# A nanobody interface on a DUF2695 domain

The site studied here, on a DUF2695 domain-containing protein from Planctomycetota, posed a problem of mixed chemistry. Acidic side chains lay among glycines and aliphatic residues, so a binder had to cover nonpolar surface while compensating any carboxylate it removed from water.

Target sequence: MSDPKADARAKLGLSADQFKSLRAFLDGSSFKIKPVCDHSHTRTEEWAGRMGLDMEALVDVLKSMGGACDCKVLAQVTPDKFGW

Starting nanobody: QVQLVESGGGLVQAGGSLRLSCAASGRTSSLSNMGWFRQAQGKEREFVATISWSRGRTYYTNSVKGRFTISRDDATNTVYLQMNSLKPEDTAIYYCAAKLYKDRLDLLVEESYAYWGQGTQVTVSS

Backbone model:
Amino acid sequence: MSDPKADARAKLGLSADQFKSLRAFLDGSSFKIKPVCDHSHTRTEEWAGRMGLDMEALVDVLKSMGGACDCKVLAQVTPDKFGW
Amino acid sequence: QVQLVESGGGLVQAGGSLRLSCAASGRTSSLSNMGWFRQAQGKEREFVATISWSRGRTYYTNSVKGRFTISRDDATNTVYLQMNSLKPEDTAIYYCAAKLYKDRLDLLVEESYAYWGQGTQVTVSS
Repeated sequence: MSDPKADARAKLGLSADQFKSLRAFLDGSSFKIKPVCDHSHTRTEEWAGRMGLDMEALVDVLKSMGGACDCKVLAQVTPDKFGW
Repeated sequence: QVQLVESGGGLVQAGGSLRLSCAASGRTSSLSNMGWFRQAQGKEREFVATISWSRGRTYYTNSVKGRFTISRDDATNTVYLQMNSLKPEDTAIYYCAAKLYKDRLDLLVEESYAYWGQGTQVTVSS
């Protein structure tokens, strides 16, 4: 039987540290003003751009895991899915 | 399955301009980014610029910001690199590269790019 958490990690393409950084960015814990979700991936794309990552590919994989927007990435693409 | 053909290289004096073209053909629907790398004699190939396939988002290495502009013509699947204010240190072979959605996420490393053109020489004389 395959290891679904290892498969999910490979599919995501982020390290645990990168994923933690993304979640902190989306959650707004690094900012004094809580970000407003506009039901798009605007914040995820901004984070990816800052990191020199392919935002189109990242958004595509996050959608496939239930991350339909920035809010849903936080709510649905959670650390337990990756064994983190 | 994707073929890349560069053109537009040549010899130009410092301060001059060149426009590079890269025509993509084949199965281009799976591309997420196209961009340019360059390799000066005796140096490792380095990232120059990339543009996202659907959103048109651009990224540049610091040494070319404000001087180089990457753009895309969707109708012809062609990516351009407009190089202005050229300096002798811009002298290199310039390679077009294309990245698939499934490839590694890091845009700044050549390992993320599945397809490469043959290269075109740009020489900037002082």

All structures and outcomes were computational predictions, untested by experiment. Numbering runs sequentially along each chain, rather than by an antibody scheme. Each variant was built on, and compared with, the best design so far, termed the baseline.

## The target's acidic residues and their surroundings

Scoring of S32K + L107N placed the variant far below the baseline in predicted binding. Ser32 in CDR1 had hydrogen-bonded to target Asp54, while Leu107 in CDR3 had packed against target Gly52, Leu53 and Asp54, its backbone bonding to the glycine. No reliable pose emerged, perhaps because lysine was too long or asparagine too polar.

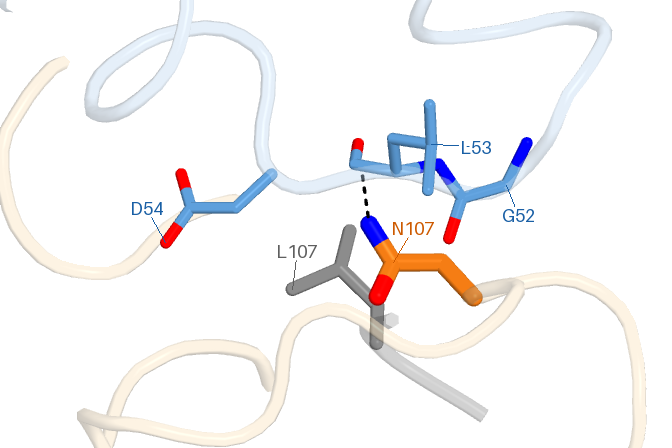
L107N beside target Gly52, Leu53 and Asp54, with the old side chain gray, the new one orange and the target blue. Only one of the repeated predictions is pictured each time, with dashes for its possible hydrogen bonds; the text goes by what most predictions agree on, which may be fewer bonds.

Y101F + L108I, both in CDR3, was predicted to improve binding and became the baseline. Phe101 gave up the tyrosine's hydrogen bond to target Glu56 but still packed against that residue, Ala57 and Asp60, suggesting that the hydroxyl was dispensable. Leu108 had grazed target Gly52, whereas isoleucine made no lasting contact. Neither mutation could be credited separately.

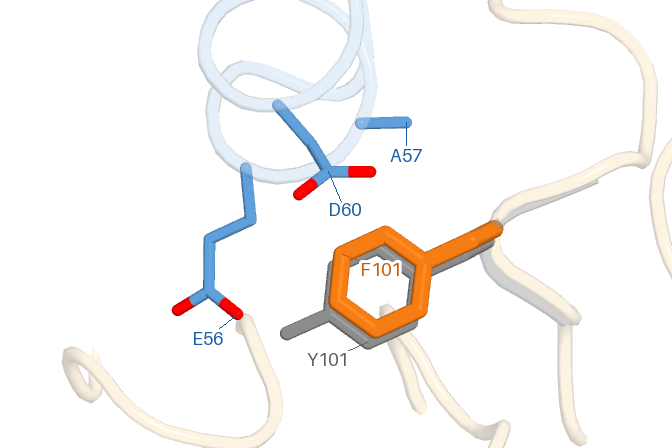
Y101F beside target Glu56, Ala57 and Asp60.

For L100D + F101K in CDR3, the computed verdict was a loss. Lys101 only brushed the surface the ring had covered, and Asp100, replacing a leucine without steady contacts, brought a like charge near target Asp54. In CDR2, Ser52 lost its hold on target Glu56, and Arg55 shifted its packing from that glutamate to target Met55.

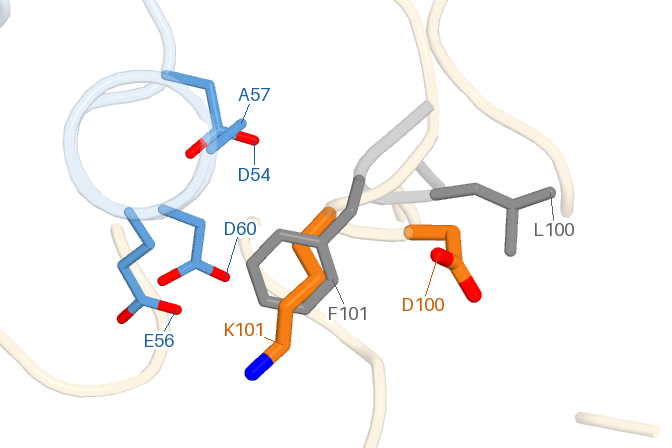
F101K and L100D near target Asp54, Glu56, Ala57 and Asp60.

## The CDR3 leucines and their neighbours

L100Y + L105Q scored far below the baseline, with no dependable predicted pose. Leu100 had made no steady contact, but Leu105 in CDR3 had nestled among target Gly13, Leu14, Leu53, Ala57 and Leu58, its backbone bonding to Asp54. A polar amide probably suited this hydrophobic pocket poorly.

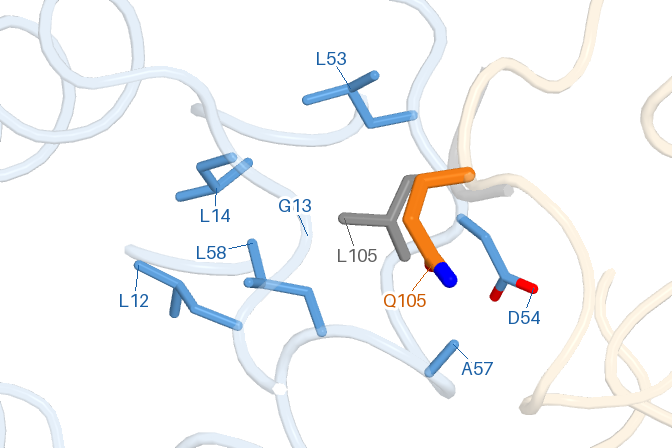
L105Q, laid onto the baseline pose, near target Leu14, Leu53, Ala57 and Leu58.

S54P + L107R was expected to bind much more weakly, and the model could not place it reliably. Ser54 in CDR2 had bonded to target Glu56 through both backbone and side chain. Proline lacks the hydroxyl and the amide hydrogen, while arginine introduced charge where Leu107 had packed.

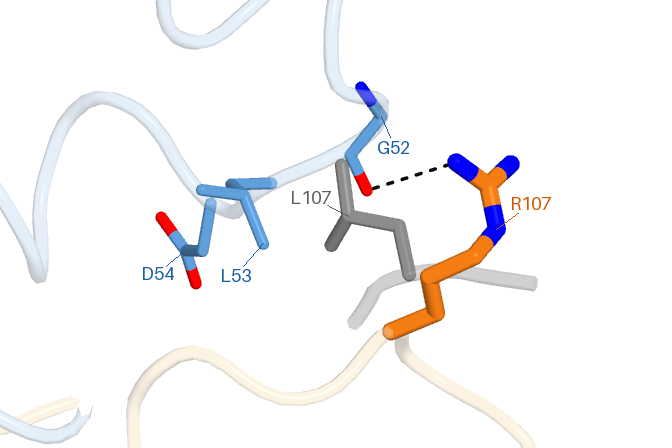
L107R beside target Gly52, Leu53 and Asp54.

The prediction for S32I + F101L + L107R was a large loss, without a trustworthy pose. Together these mutations removed the hydroxyl that had bonded to target Asp54, the ring over target Ala57 and the leucine against target Gly52, so their costs were inseparable.

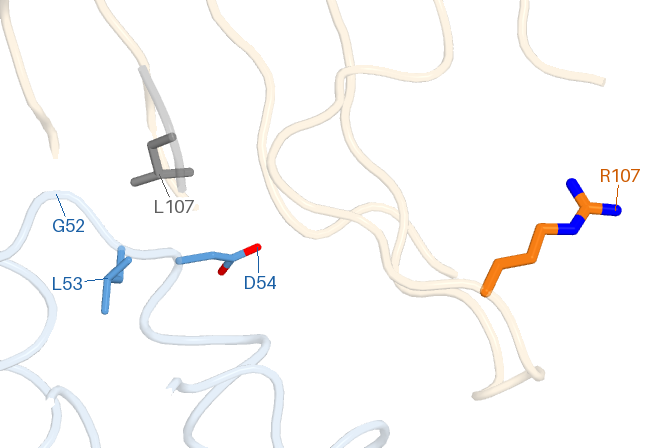
L107R, laid onto the baseline pose, near target Gly52, Leu53 and Asp54.

Modelling placed S52G + L105I far below the baseline. Ile105 kept the backbone bond to target Asp54 and the packing on Leu14 and Leu53, but lost Gly13, Ala57 and Leu58, suggesting that shape mattered alongside hydrophobicity. Glycine in CDR2 also forfeited the serine's hydrogen bond to target Glu56.

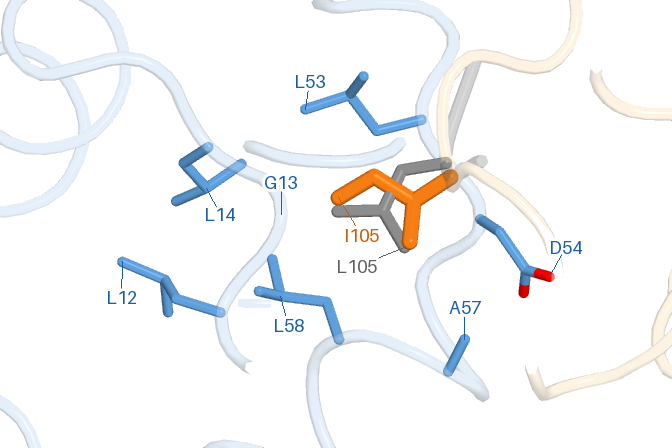
L105I among target Gly13, Leu14, Leu53, Ala57 and Leu58.

W53D + L105Y was predicted to weaken binding greatly and gave no convincing pose. Trp53 in CDR2 had only skimmed target Glu56, which an aspartate might repel. Tyrosine was plausibly too large for the pocket that Leu105 had filled.

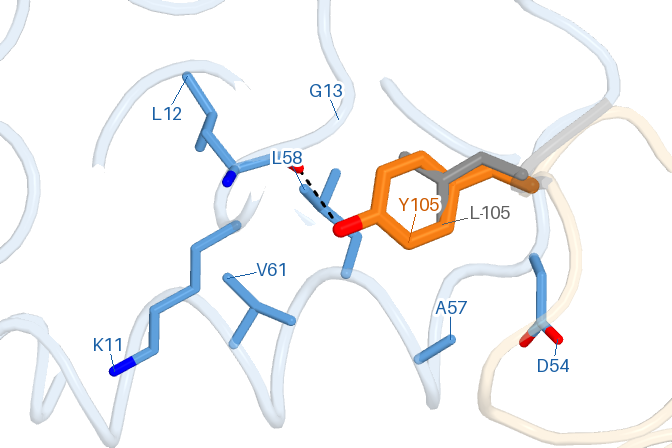
L105Y near target Leu12, Gly13, Ala57, Leu58 and Val61.

W53L + F101K + L105Y returned a large computed loss, also without a settled pose. Binder position 53 was uncharged this time, which cast suspicion on the shared Tyr105, although losing the Phe101 ring could have contributed.

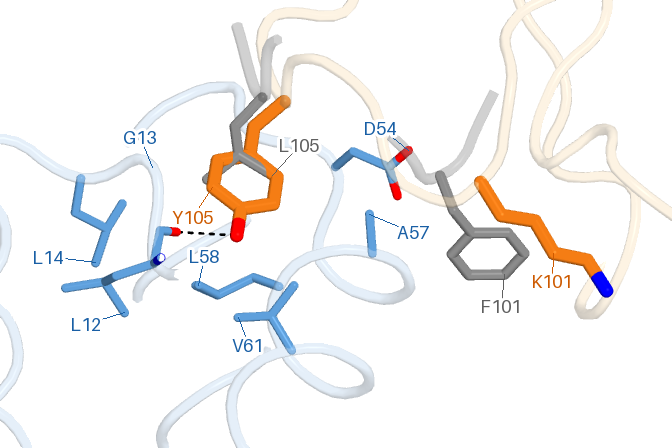
L105Y and F101K near target Leu14, Asp54, Ala57 and Leu58.

Y59F + F101L + L107E ranked far beneath the baseline, its predicted placement uncertain. Tyr59 in CDR2, which had packed on target Gly52, lost only its hydroxyl, while binder position 101 lost its ring. Replacing Leu107 with a carboxylate beside target Asp54 was perhaps the harshest change.

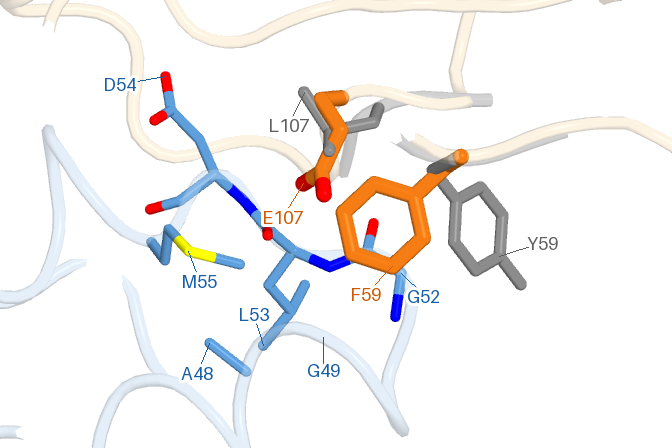
L107E and Y59F, laid onto the baseline pose, near target Gly49, Gly52, Leu53 and Asp54.

## CDR2 and the flanks of CDR3

S54Y + G56K + I108F was expected to strengthen binding, and it became the baseline. Tyr54 kept the backbone bond to target Glu56 and exchanged the serine's side-chain bond for packing. Lys56, also in CDR2, scarcely reached that glutamate, like the glycine before it. Phe108 gained packing on target Gly52 as Tyr59 relinquished it. Added aromatic coverage may have helped, as might the positive charge, but no mutation was isolated.

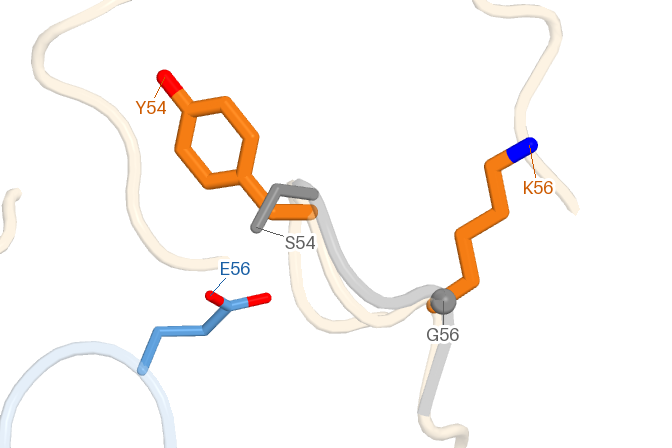
S54Y and G56K beside target Glu56.

The computed result for Y59F + F101L + L107R was a large loss, with no credible pose. Tyr59 had rested on target Gly49 in this baseline. With arginine faring like glutamate in the same combination, neither charge appeared to replace the packing of Leu107, though the shared mutations remained possible causes.

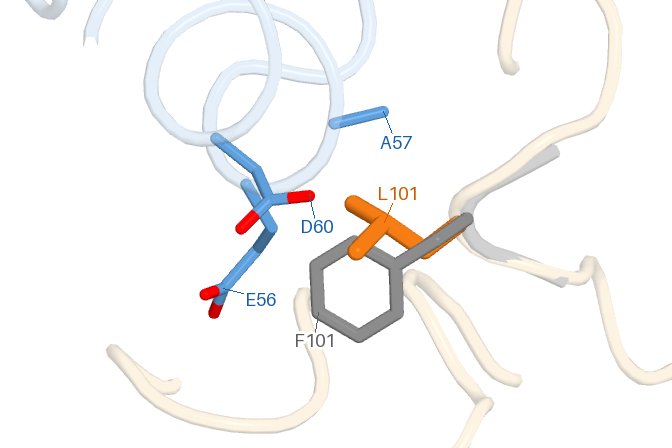
F101L, laid onto the baseline pose, near target Glu56, Ala57 and Asp60.

R55H + R57L + L107P fell far below the baseline in prediction and could not be placed with confidence. In CDR2, Arg55 had formed a salt bridge with target Glu45, and Arg57 had packed on target Met55. Both charges were removed, and Pro107 lacked an amide hydrogen where the backbone had paired with target Gly52.

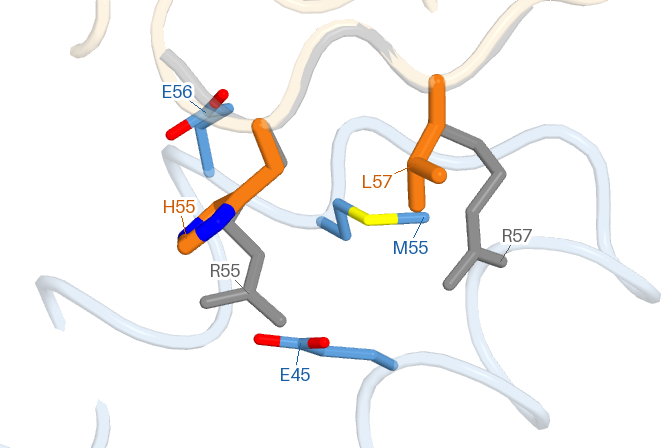
R55H and R57L, laid onto the baseline pose, near target Glu45, Met55 and Glu56.

S52L + L105H was modelled as binding far worse, with no stable placement. Leucine could not reproduce the hydrogen bond from Ser52 to target Glu56, and a polar imidazole probably matched the aliphatic pocket around Leu105 poorly.

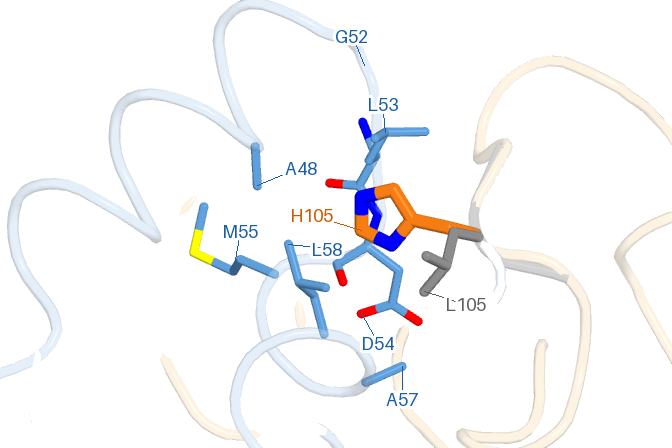
L105H, laid onto the baseline pose, near target Leu53, Asp54, Ala57 and Leu58.

For Y54S + F101K + F108L, the predicted verdict was a loss. Lys101 formed a salt bridge with target Asp60 but gave up the ring's packing. Ser54 regained its side-chain bond to target Glu56 while Ser52 lost its own, and Leu108 merely grazed target Gly52, where Tyr59 returned. The new polar contacts apparently did not repay what was lost.

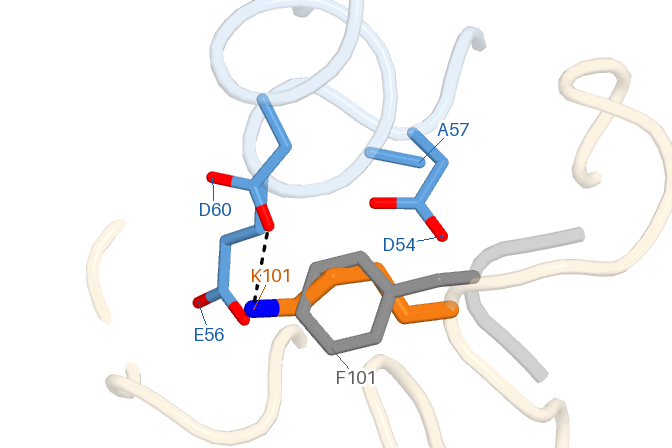
F101K near target Asp54, Glu56, Ala57 and Asp60.

Scoring put F101I + F108T below the baseline in predicted binding. Ile101 packed on target Glu56, Ala57 and Asp60 just as phenylalanine had, so its contacts offered no explanation. Thr108 hardly reached target Gly52, and Tyr59 again moved in. Losing either ring could have been responsible.

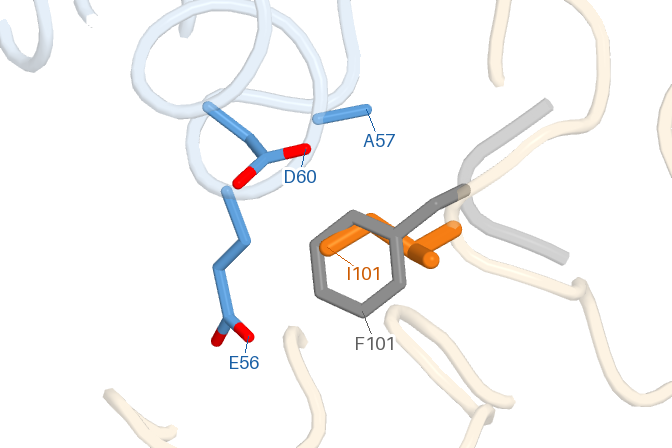
F101I beside target Glu56, Ala57 and Asp60.

## Charge pairs and the target's glycine loop

R55L + F101I was expected to bind far worse and yielded no reliable pose. Since Ile101 had allowed a pose in the preceding variant, the likelier cause was Leu55, which could not keep the arginine's salt bridge to target Glu45.

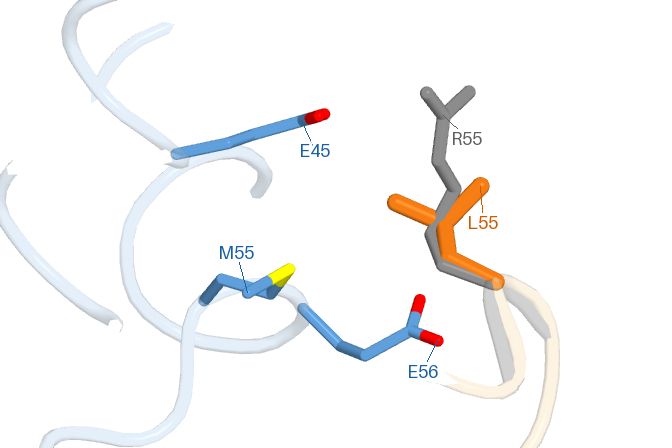
R55L, laid onto the baseline pose, near target Glu45, Met55 and Glu56.

K99W + D106N + L107G, all in CDR3, gave a large predicted loss and an unresolved pose. Tryptophan removed the salt bridge between Lys99 and target Asp54, and glycine removed the packing side chain of Leu107. Asp106 had made only glancing contact with target Gly52 and Leu53.

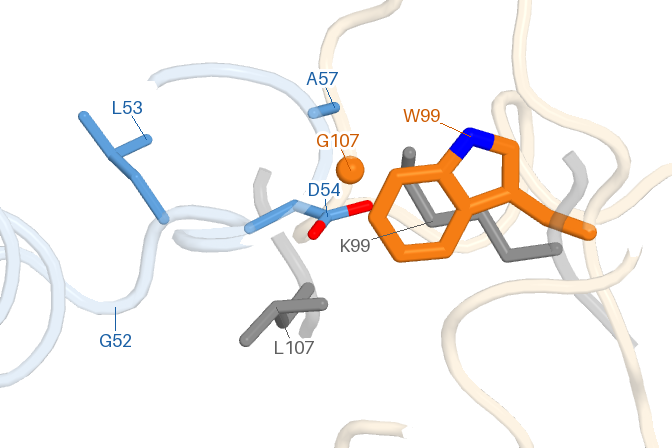
L107G and K99W, laid onto the baseline pose, near target Gly52, Leu53, Asp54 and Ala57.

Y54F + Y59L + L107G was computed to lie far below the baseline, with no secure pose. Binder position 54 retained a ring, but the one that had covered target Gly49 was gone. The Leu107 side chain was again absent, a plausible though unproven cause.

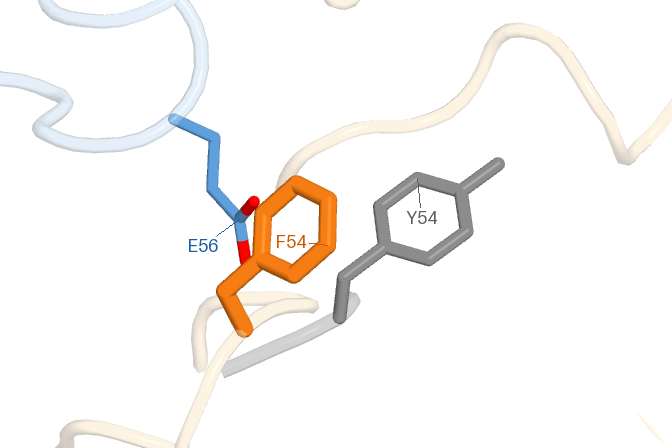
Y54F, laid onto the baseline pose, near target Glu56.

## The interface as a whole

The best design carried S54Y + G56K + Y101F + L108F relative to the start. It ranked far above the starting nanobody in predicted binding, with a moderately confident interface.

Final sequence: QVQLVESGGGLVQAGGSLRLSCAASGRTSSLSNMGWFRQAQGKEREFVATISWYRKRTYYTNSVKGRFTISRDDATNTVYLQMNSLKPEDTAIYYCAAKLFKDRLDLFVEESYAYWGQGTQVTVSS

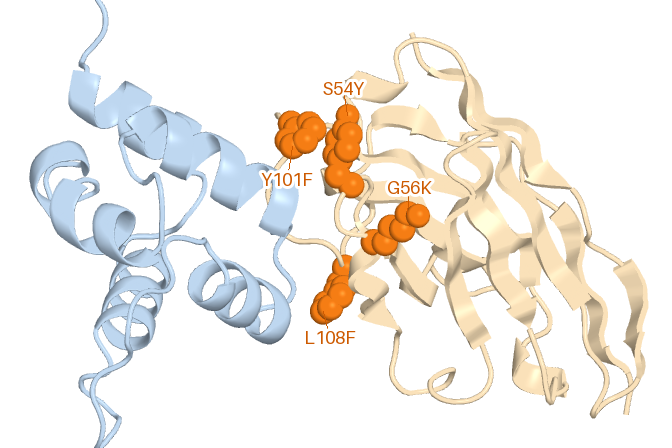
The final complex, with the target pale blue, the binder pale orange and side chains that differ from the start as orange spheres.

The predictions favored leucine at binder position 105, filling the pocket around target Leu14, Leu53 and Leu58, and at binder position 107, lying against target Gly52 to Asp54. Both also paired with the target through their backbones. Every variant replacing either fared far worse, although each carried other mutations.

Around this core, the predictions favored keeping partners for the target's carboxylates: Arg55 for Glu45, Lys99 with Ser32 and Asn33 for Asp54, and Ser52 with the CDR2 backbone for Glu56. Aromatic side chains were favored, as a group, at binder positions 54, 101 and 108, covering target Glu56, Ala57 and Gly52 respectively. The changes to avoid were polar, bulky or differently branched replacements for the leucines, removal of the existing salt bridges, and exchange of the Phe101 ring for a positive charge, even on so acidic a surface.